Biochemist: The target is a VOC domain-containing protein from the Terrabacteria group: MDTFEQNPGIKSADHIALRVADYDQSVRFYTGTLGFELETEWTLGEAAPGLRFAYVRLGSFKIEIIGDGQLTPAPATVDIPDHLSRSGFIHLCLRVENLNDTLAELRRRGVEVFVEPFDVEPISQHLALIKDNSGNVIELAQAFAS

The starting antibody Fv, numbered sequentially along each chain, is: VH: EVQLVESGGGLIQPGGSLRLSCAASGLTISKVGMSWVRQAPGKGLEWVSVIDVFGSTYYADSVKGRFTISRDNSKNTLYLQMNSLRAEDTAVYYCARKDAFSDSWGQGTLVTVSS VL: DIQMTQSPSSLSASVGDRVTITCQASQDINKLLNWYQQKPGKAPKLLIYDADELQTGVPSRFSGSGSGTDFTFTISSLQPEDIATYYCQQRKSKKRTFGQGTRLEIK

Modelled complex:
Amino acid sequence: MDTFEQNPGIKSADHIALRVADYDQSVRFYTGTLGFELETEWTLGEAAPGLRFAYVRLGSFKIEIIGDGQLTPAPATVDIPDHLSRSGFIHLCLRVENLNDTLAELRRRGVEVFVEPFDVEPISQHLALIKDNSGNVIELAQAFAS
Amino acid sequence: EVQLVESGGGLIQPGGSLRLSCAASGLTISKVGMSWVRQAPGKGLEWVSVIDVFGSTYYADSVKGRFTISRDNSKNTLYLQMNSLRAEDTAVYYCARKDAFSDSWGQGTLVTVSS
Amino acid sequence: DIQMTQSPSSLSASVGDRVTITCQASQDINKLLNWYQQKPGKAPKLLIYDADELQTGVPSRFSGSGSGTDFTFTISSLQPEDIATYYCQQRKSKKRTFGQGTRLEIK
């Protein structure tokens, strides 16, 4: 059975991309509501007609927001079994210090709570799911206290 | 703003059946784990059943095989089907959220099992 | 199944007293323990989750401690409105069992 002893030249994770219908609304959500920092914005002219691009960053975690232009929308996710039945990169996770306090603040900011807090004992996490302004699922995680 | 309202309690003879309902508002029942907890007159709280966010169901040994928890997401309502009722099932039945961080309980509905 | 044993079953104290209630689990539940208050004729109210975390809006005179199998609930200075029955509940297993309760009264 083959194992690989050496890194294939991958240095680090850089970003994940998020396709959204409304560029301005999504940049405002990630920066204004979630506290990411806008790093840079760009367009590609006729190579990507109508599309607008941004990097938004929280610490070392970076999201590429790709908005406007022609979009093929995905069906809305209705519950956690539906979410777990979809293939692909289905959510991102953000670490929080206190899940209860963070959810209370996000509710005041108008954020949809998609799945209320629940425990996942095998990984010692309290989890909840929220939706961004475009219906994308974001997981919030708080480790069990020790 | 979250409200849980139980209904369907009443007087029933041993061996009878009853279905409790818990109507939710301010809370989407498919997005949260839900439970039933009962309290016999003058006694402590006893956990009865839970349905989690995955739809899995669990029961106390005292009710397993006789009680069934379910929910109807389109009506935003939790149910407890109680069959083969016994005198020891006499209690106030509460519906409540399952998870530990949020605290939402109904006012309870009384089930009396008496001949 | 995880049994929860609560002590004492009843307790009388004076306003201003420090009150301590204990709860023992039949096996290790980490810090997955809740404390509830129930006033007569009312539904229970969550005071403390994860053994020592105070729920929003709960007065700071309430506190909890412990991990593993031994847990303590404390009221630092008893107030008249604290007359209630108090319950612990474990969250480690799907079968979320309660302690038998502690009835607290004012002398």

Structural biologist: All structures and outcomes here are model predictions, untested by experiment.

Biochemist: What happens with heavy F101R, light D50W and light E53S?

Structural biologist: Predicted affinity is far lower, and the mutant cannot be placed reliably. In the baseline, heavy F101 in CDR-H3 rests against target L99, N100, P117 and H126, while light D50 hydrogen-bonds to H126. Replacing the ring with a charge and the small acid with a bulky ring may disrupt that shared patch. Light E53 has no lasting contact to lose.

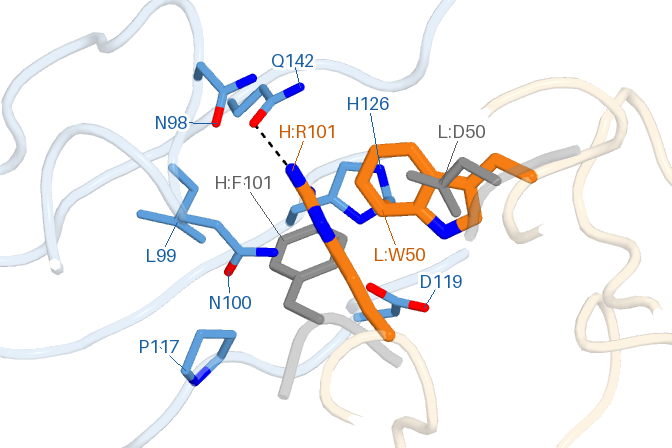
Heavy F101R and light D50W near target L99, N100, P117 and H126, with old side chains gray, new ones orange and target residues blue. Each close-up shows one of several predicted models, with close polar atoms joined by dashes; a bond that most other predictions lack is treated as absent in the text.

Biochemist: And heavy V32K, F54Y and D99Y?

Structural biologist: They are predicted to destabilize the complex severely, leaving its geometry uncertain. Originally these residues meet the target at E116, at the hydrophobic I80, L84 and F118, and at P117, respectively. Every replacement is larger, so crowding is plausible, but I cannot single one out.

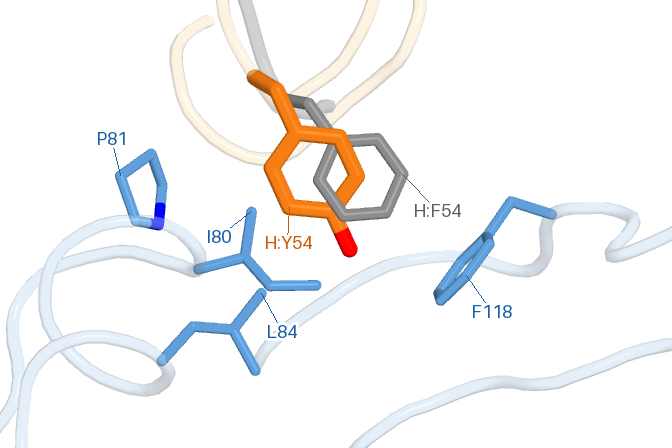
Heavy F54Y, overlaid on the baseline pose, near target I80, L84 and F118.

Biochemist: How about heavy K31E with light K92H?

Structural biologist: I expect a much weaker binder, with no dependable docking. Both lysines form salt bridges, heavy K31 with target E112 and light K92 with target E121. Glutamate would put like charges together, which may hurt more than merely losing a bridge, and histidine is mostly neutral.

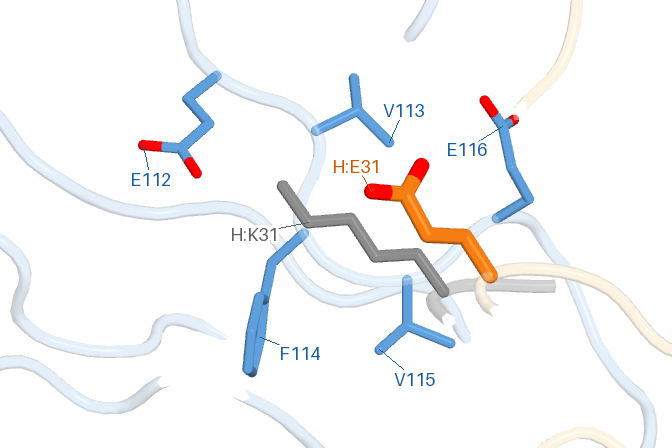
Heavy K31E near target E112, F114 and E116.

Biochemist: At the same positions, what about heavy K31R and light K92T?

Structural biologist: This pair is computed to be favorable and becomes the baseline. Arginine, in CDR-H1, keeps the bridge to target E112, the contact with F114 and the backbone hydrogen bond to E116. Threonine gives up the bridge to target E121, but neighboring light S93 gains a backbone hydrogen bond there. Heavy F101 loses its own to target N100, so the contacts don't clearly explain the gain.

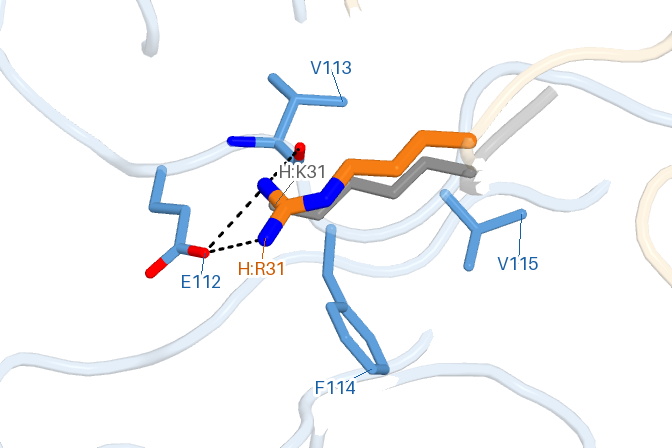
Heavy K31R beside target E112 and F114.

Biochemist: Next, heavy D99W with light T92H?

Structural biologist: Predicted affinity falls sharply, and the binding mode is unresolved. Heavy D99 touches target P117 and lies near the like-charged E116, so removing the acid looks attractive, but tryptophan may be too big. Light T92 only grazes target E121, yet histidine there could also contribute.

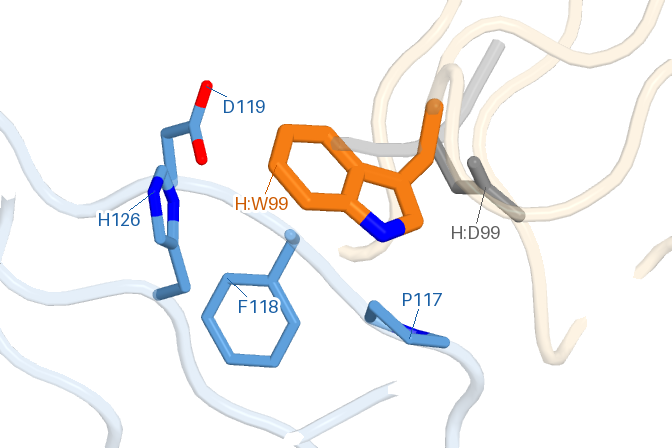
Heavy D99W near target P117, F118 and D119.

Biochemist: What if heavy D99W comes with light L32V and R91H?

Structural biologist: That is computed to be highly unfavorable, again without a trustworthy structure. Valine could shorten light L32's reach to target E121 and F144, and histidine probably forfeits light R91's salt bridge to target D119. Aromatics at heavy 99 are a recurring suspect, though never tried alone.

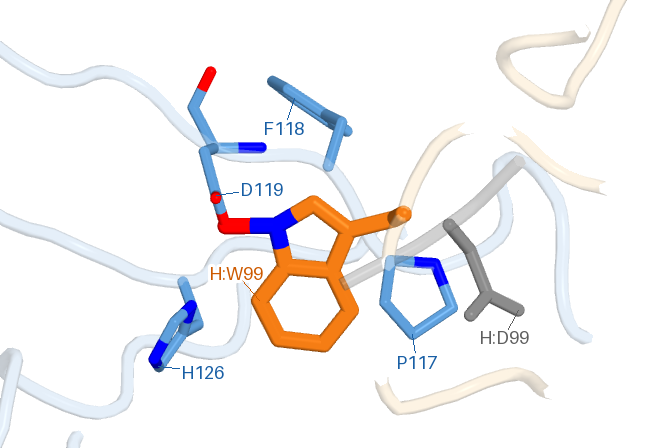
Heavy D99W with target P117, D119 and H126.

Biochemist: What do heavy A100R, light K31Y and light Q55N do?

Structural biologist: They are predicted to destabilize the complex. Heavy R100 and light Y31 both hydrogen-bond to target H126, and the tyrosine extends lysine's contact with target A145 to F144. However, heavy A100's backbone hydrogen bond to target P117 disappears, as does light Q55's faint contact with target N100. The new contacts may not repay the lost backbone pairing.

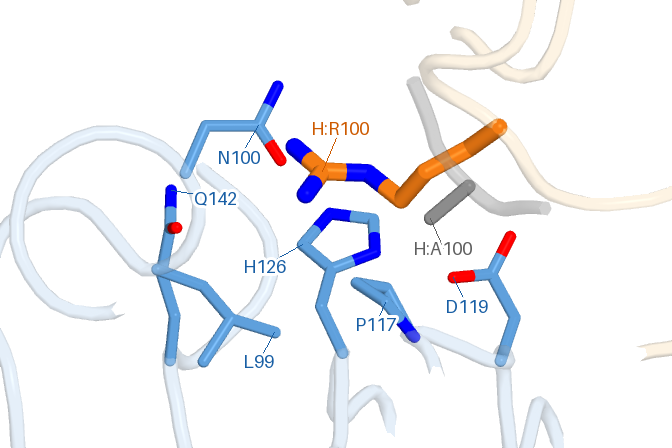
Heavy A100R near target P117 and H126.

Biochemist: And heavy R31N and F101L, plus light D50S?

Structural biologist: This mutant is expected to be a weaker binder. Heavy N31 trades the bridge to target E112 for hydrogen bonds to the V78 and F114 backbone. Light S50 still bonds to target H126, but light S93 lets go of E121. Heavy L101 regains the backbone bond to target N100 while losing L99 and H126, so I suspect that patch prefers the broader phenylalanine.

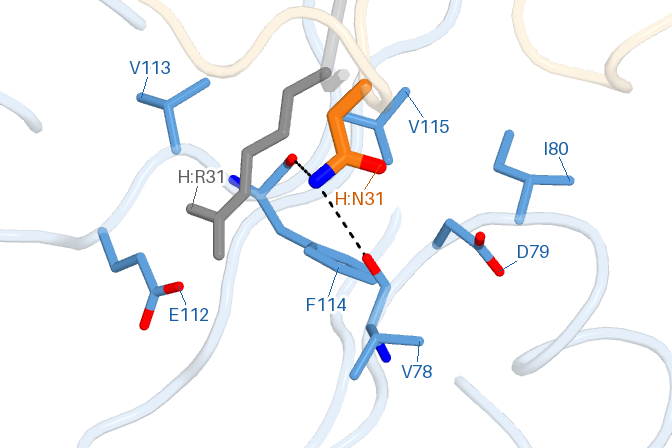
Heavy R31N near target V78, D79, E112 and F114.

Biochemist: What about heavy D52N and G55A with light N30R?

Structural biologist: Predicted affinity is higher, and all three swaps enter the baseline. In CDR-L1, light N30 only skims target F144 and A145, whereas the longer arginine lies against F144 and hydrogen-bonds to S124 and the E121 backbone. That seems the likeliest source, though it isn't isolated. Heavy 52 makes no lasting contact either way, and heavy A55 just brushes target P81.

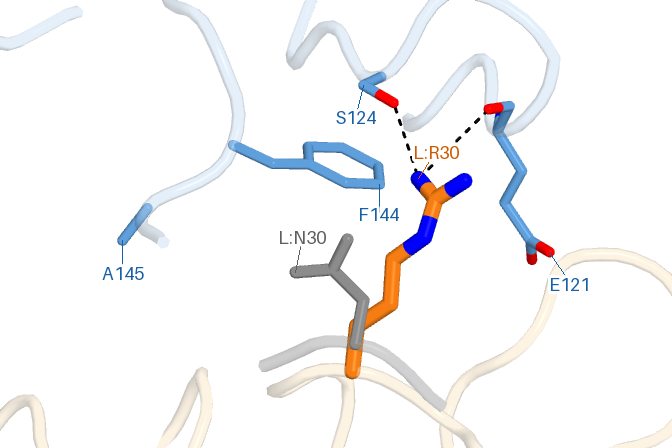
Light N30R near target E121, S124 and F144.

Biochemist: Suppose heavy R31K is combined with light Y49F?

Structural biologist: Predicted affinity is essentially unchanged, so the baseline stays. Lysine makes the same contacts as arginine, and either ring at light framework position 49 only grazes target N100. Light R30 loses its bond to the target E121 backbone without apparent cost.

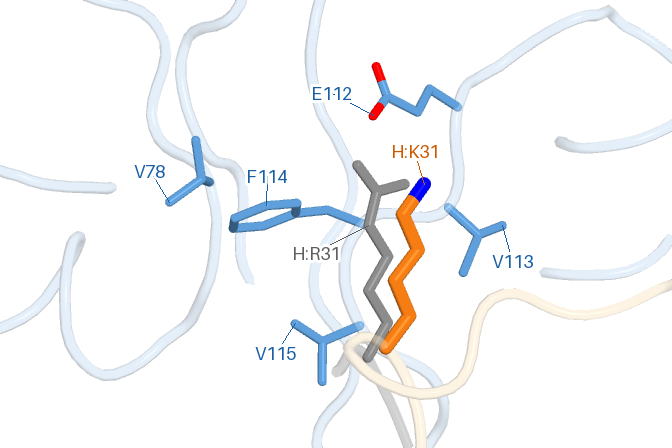
Heavy R31K beside target E112 and F114.

Biochemist: And heavy R31S with heavy R97M?

Structural biologist: The pair is computed to be roughly neutral and is not kept. Heavy 31 loses its bridge to target E112 and its contact with F114, and heavy 97 loses its bridge to E116. Serine preserves the backbone bond to E116, while light Y49 settles against target N100. Perhaps these bridges add little, since water competes for charged groups.

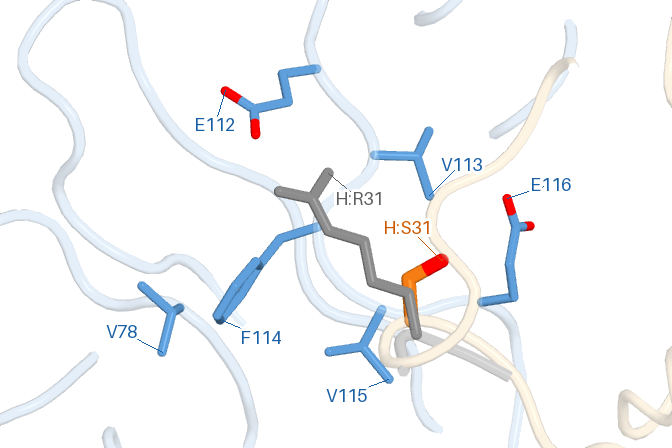
Heavy R31S near target E112, F114 and E116.

Biochemist: How do heavy S30T and K98E fare?

Structural biologist: They are predicted to stabilize the complex and join the baseline. Threonine adds only a glancing contact with target V78 and D79, and neither lysine nor glutamate at heavy 98 steadily touches the target. The contacts don't explain this result.

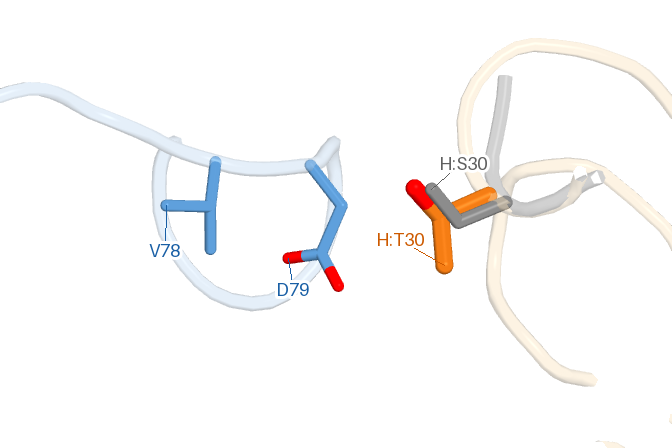
Heavy S30T near target V78 and D79.

Biochemist: What about heavy V53A and F54M?

Structural biologist: Expect a far weaker binder. In CDR-H2, alanine keeps target F118 but loses valine's contacts with I80 and V115. Methionine keeps target I80 and L84 but loses phenylalanine's contact with F118. Both remain nonpolar, so the likely problem is poorer coverage of this hydrophobic surface.

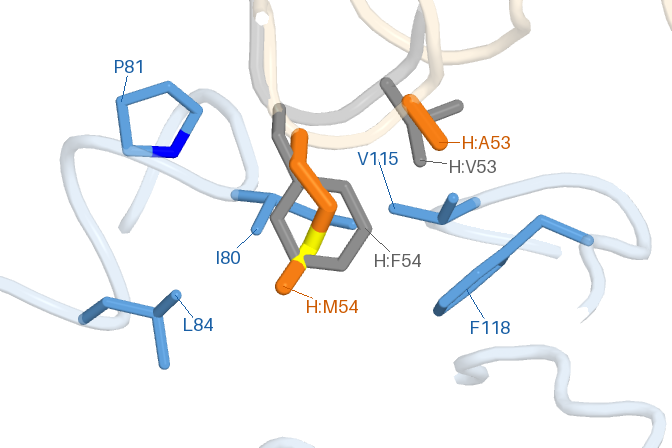
Heavy V53A and F54M near target I80, L84, V115 and F118.

Biochemist: And heavy V32R with V53Y?

Structural biologist: These are predicted to destabilize the complex greatly, and its arrangement becomes uncertain. Heavy V32 sits against target E116, and heavy V53 against I80, V115 and F118. Arginine might seem to suit the glutamate, but like lysine earlier it may lack room, as may tyrosine at heavy 53.

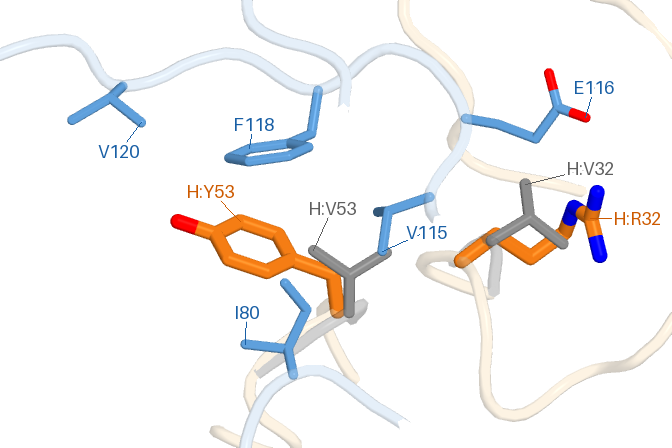
Heavy V32R and V53Y near target I80, V115, E116 and F118.

Biochemist: Which design is best overall?

Structural biologist: The one carrying heavy S30T, K31R, D52N, G55A and K98E with light N30R and K92T. Its interface is confidently modelled, and its predicted affinity is far higher than at the start: VH: EVQLVESGGGLIQPGGSLRLSCAASGLTITRVGMSWVRQAPGKGLEWVSVINVFASTYYADSVKGRFTISRDNSKNTLYLQMNSLRAEDTAVYYCAREDAFSDSWGQGTLVTVSS VL: DIQMTQSPSSLSASVGDRVTITCQASQDIRKLLNWYQQKPGKAPKLLIYDADELQTGVPSRFSGSGSGTDFTFTISSLQPEDIATYYCQQRTSKKRTFGQGTRLEIK

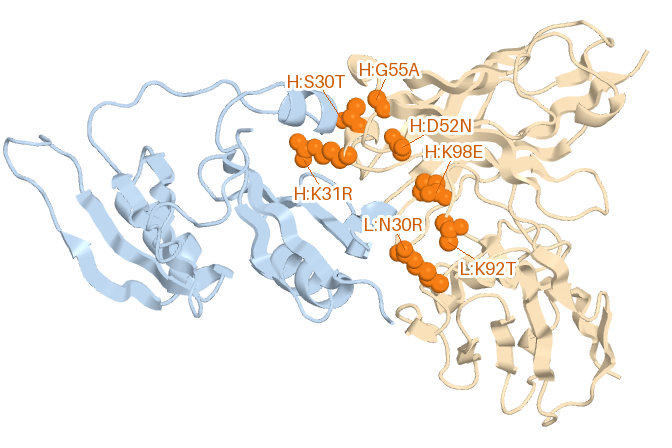
The final complex, with target pale blue, binder pale orange and changed side chains as orange spheres.

Biochemist: So what does this target want from a binder?

Structural biologist: The predictions favor well-fitted hydrophobic side chains: heavy V53 and F54 over target I80, L84, V115 and F118, and heavy F101 against target L99, P117 and H126. They favor compact residues at heavy 32 and 100, and backbone hydrogen bonds from heavy 31 and 100 to target E116 and P117. On the light chain, they favor a long hydrogen-bond donor at 30, reaching target E121 and S124, with L32 against target F144 and a small polar residue at 50 for target H126.

The salt bridges from heavy 31, heavy 97 and light 92 look dispensable. Since every swap comes with others, the cautions are inferences: avoid an acid at heavy 31, long bases at heavy 32, aromatics at heavy 99, histidine at light 92, and shrinking or enlarging heavy 53 and 54.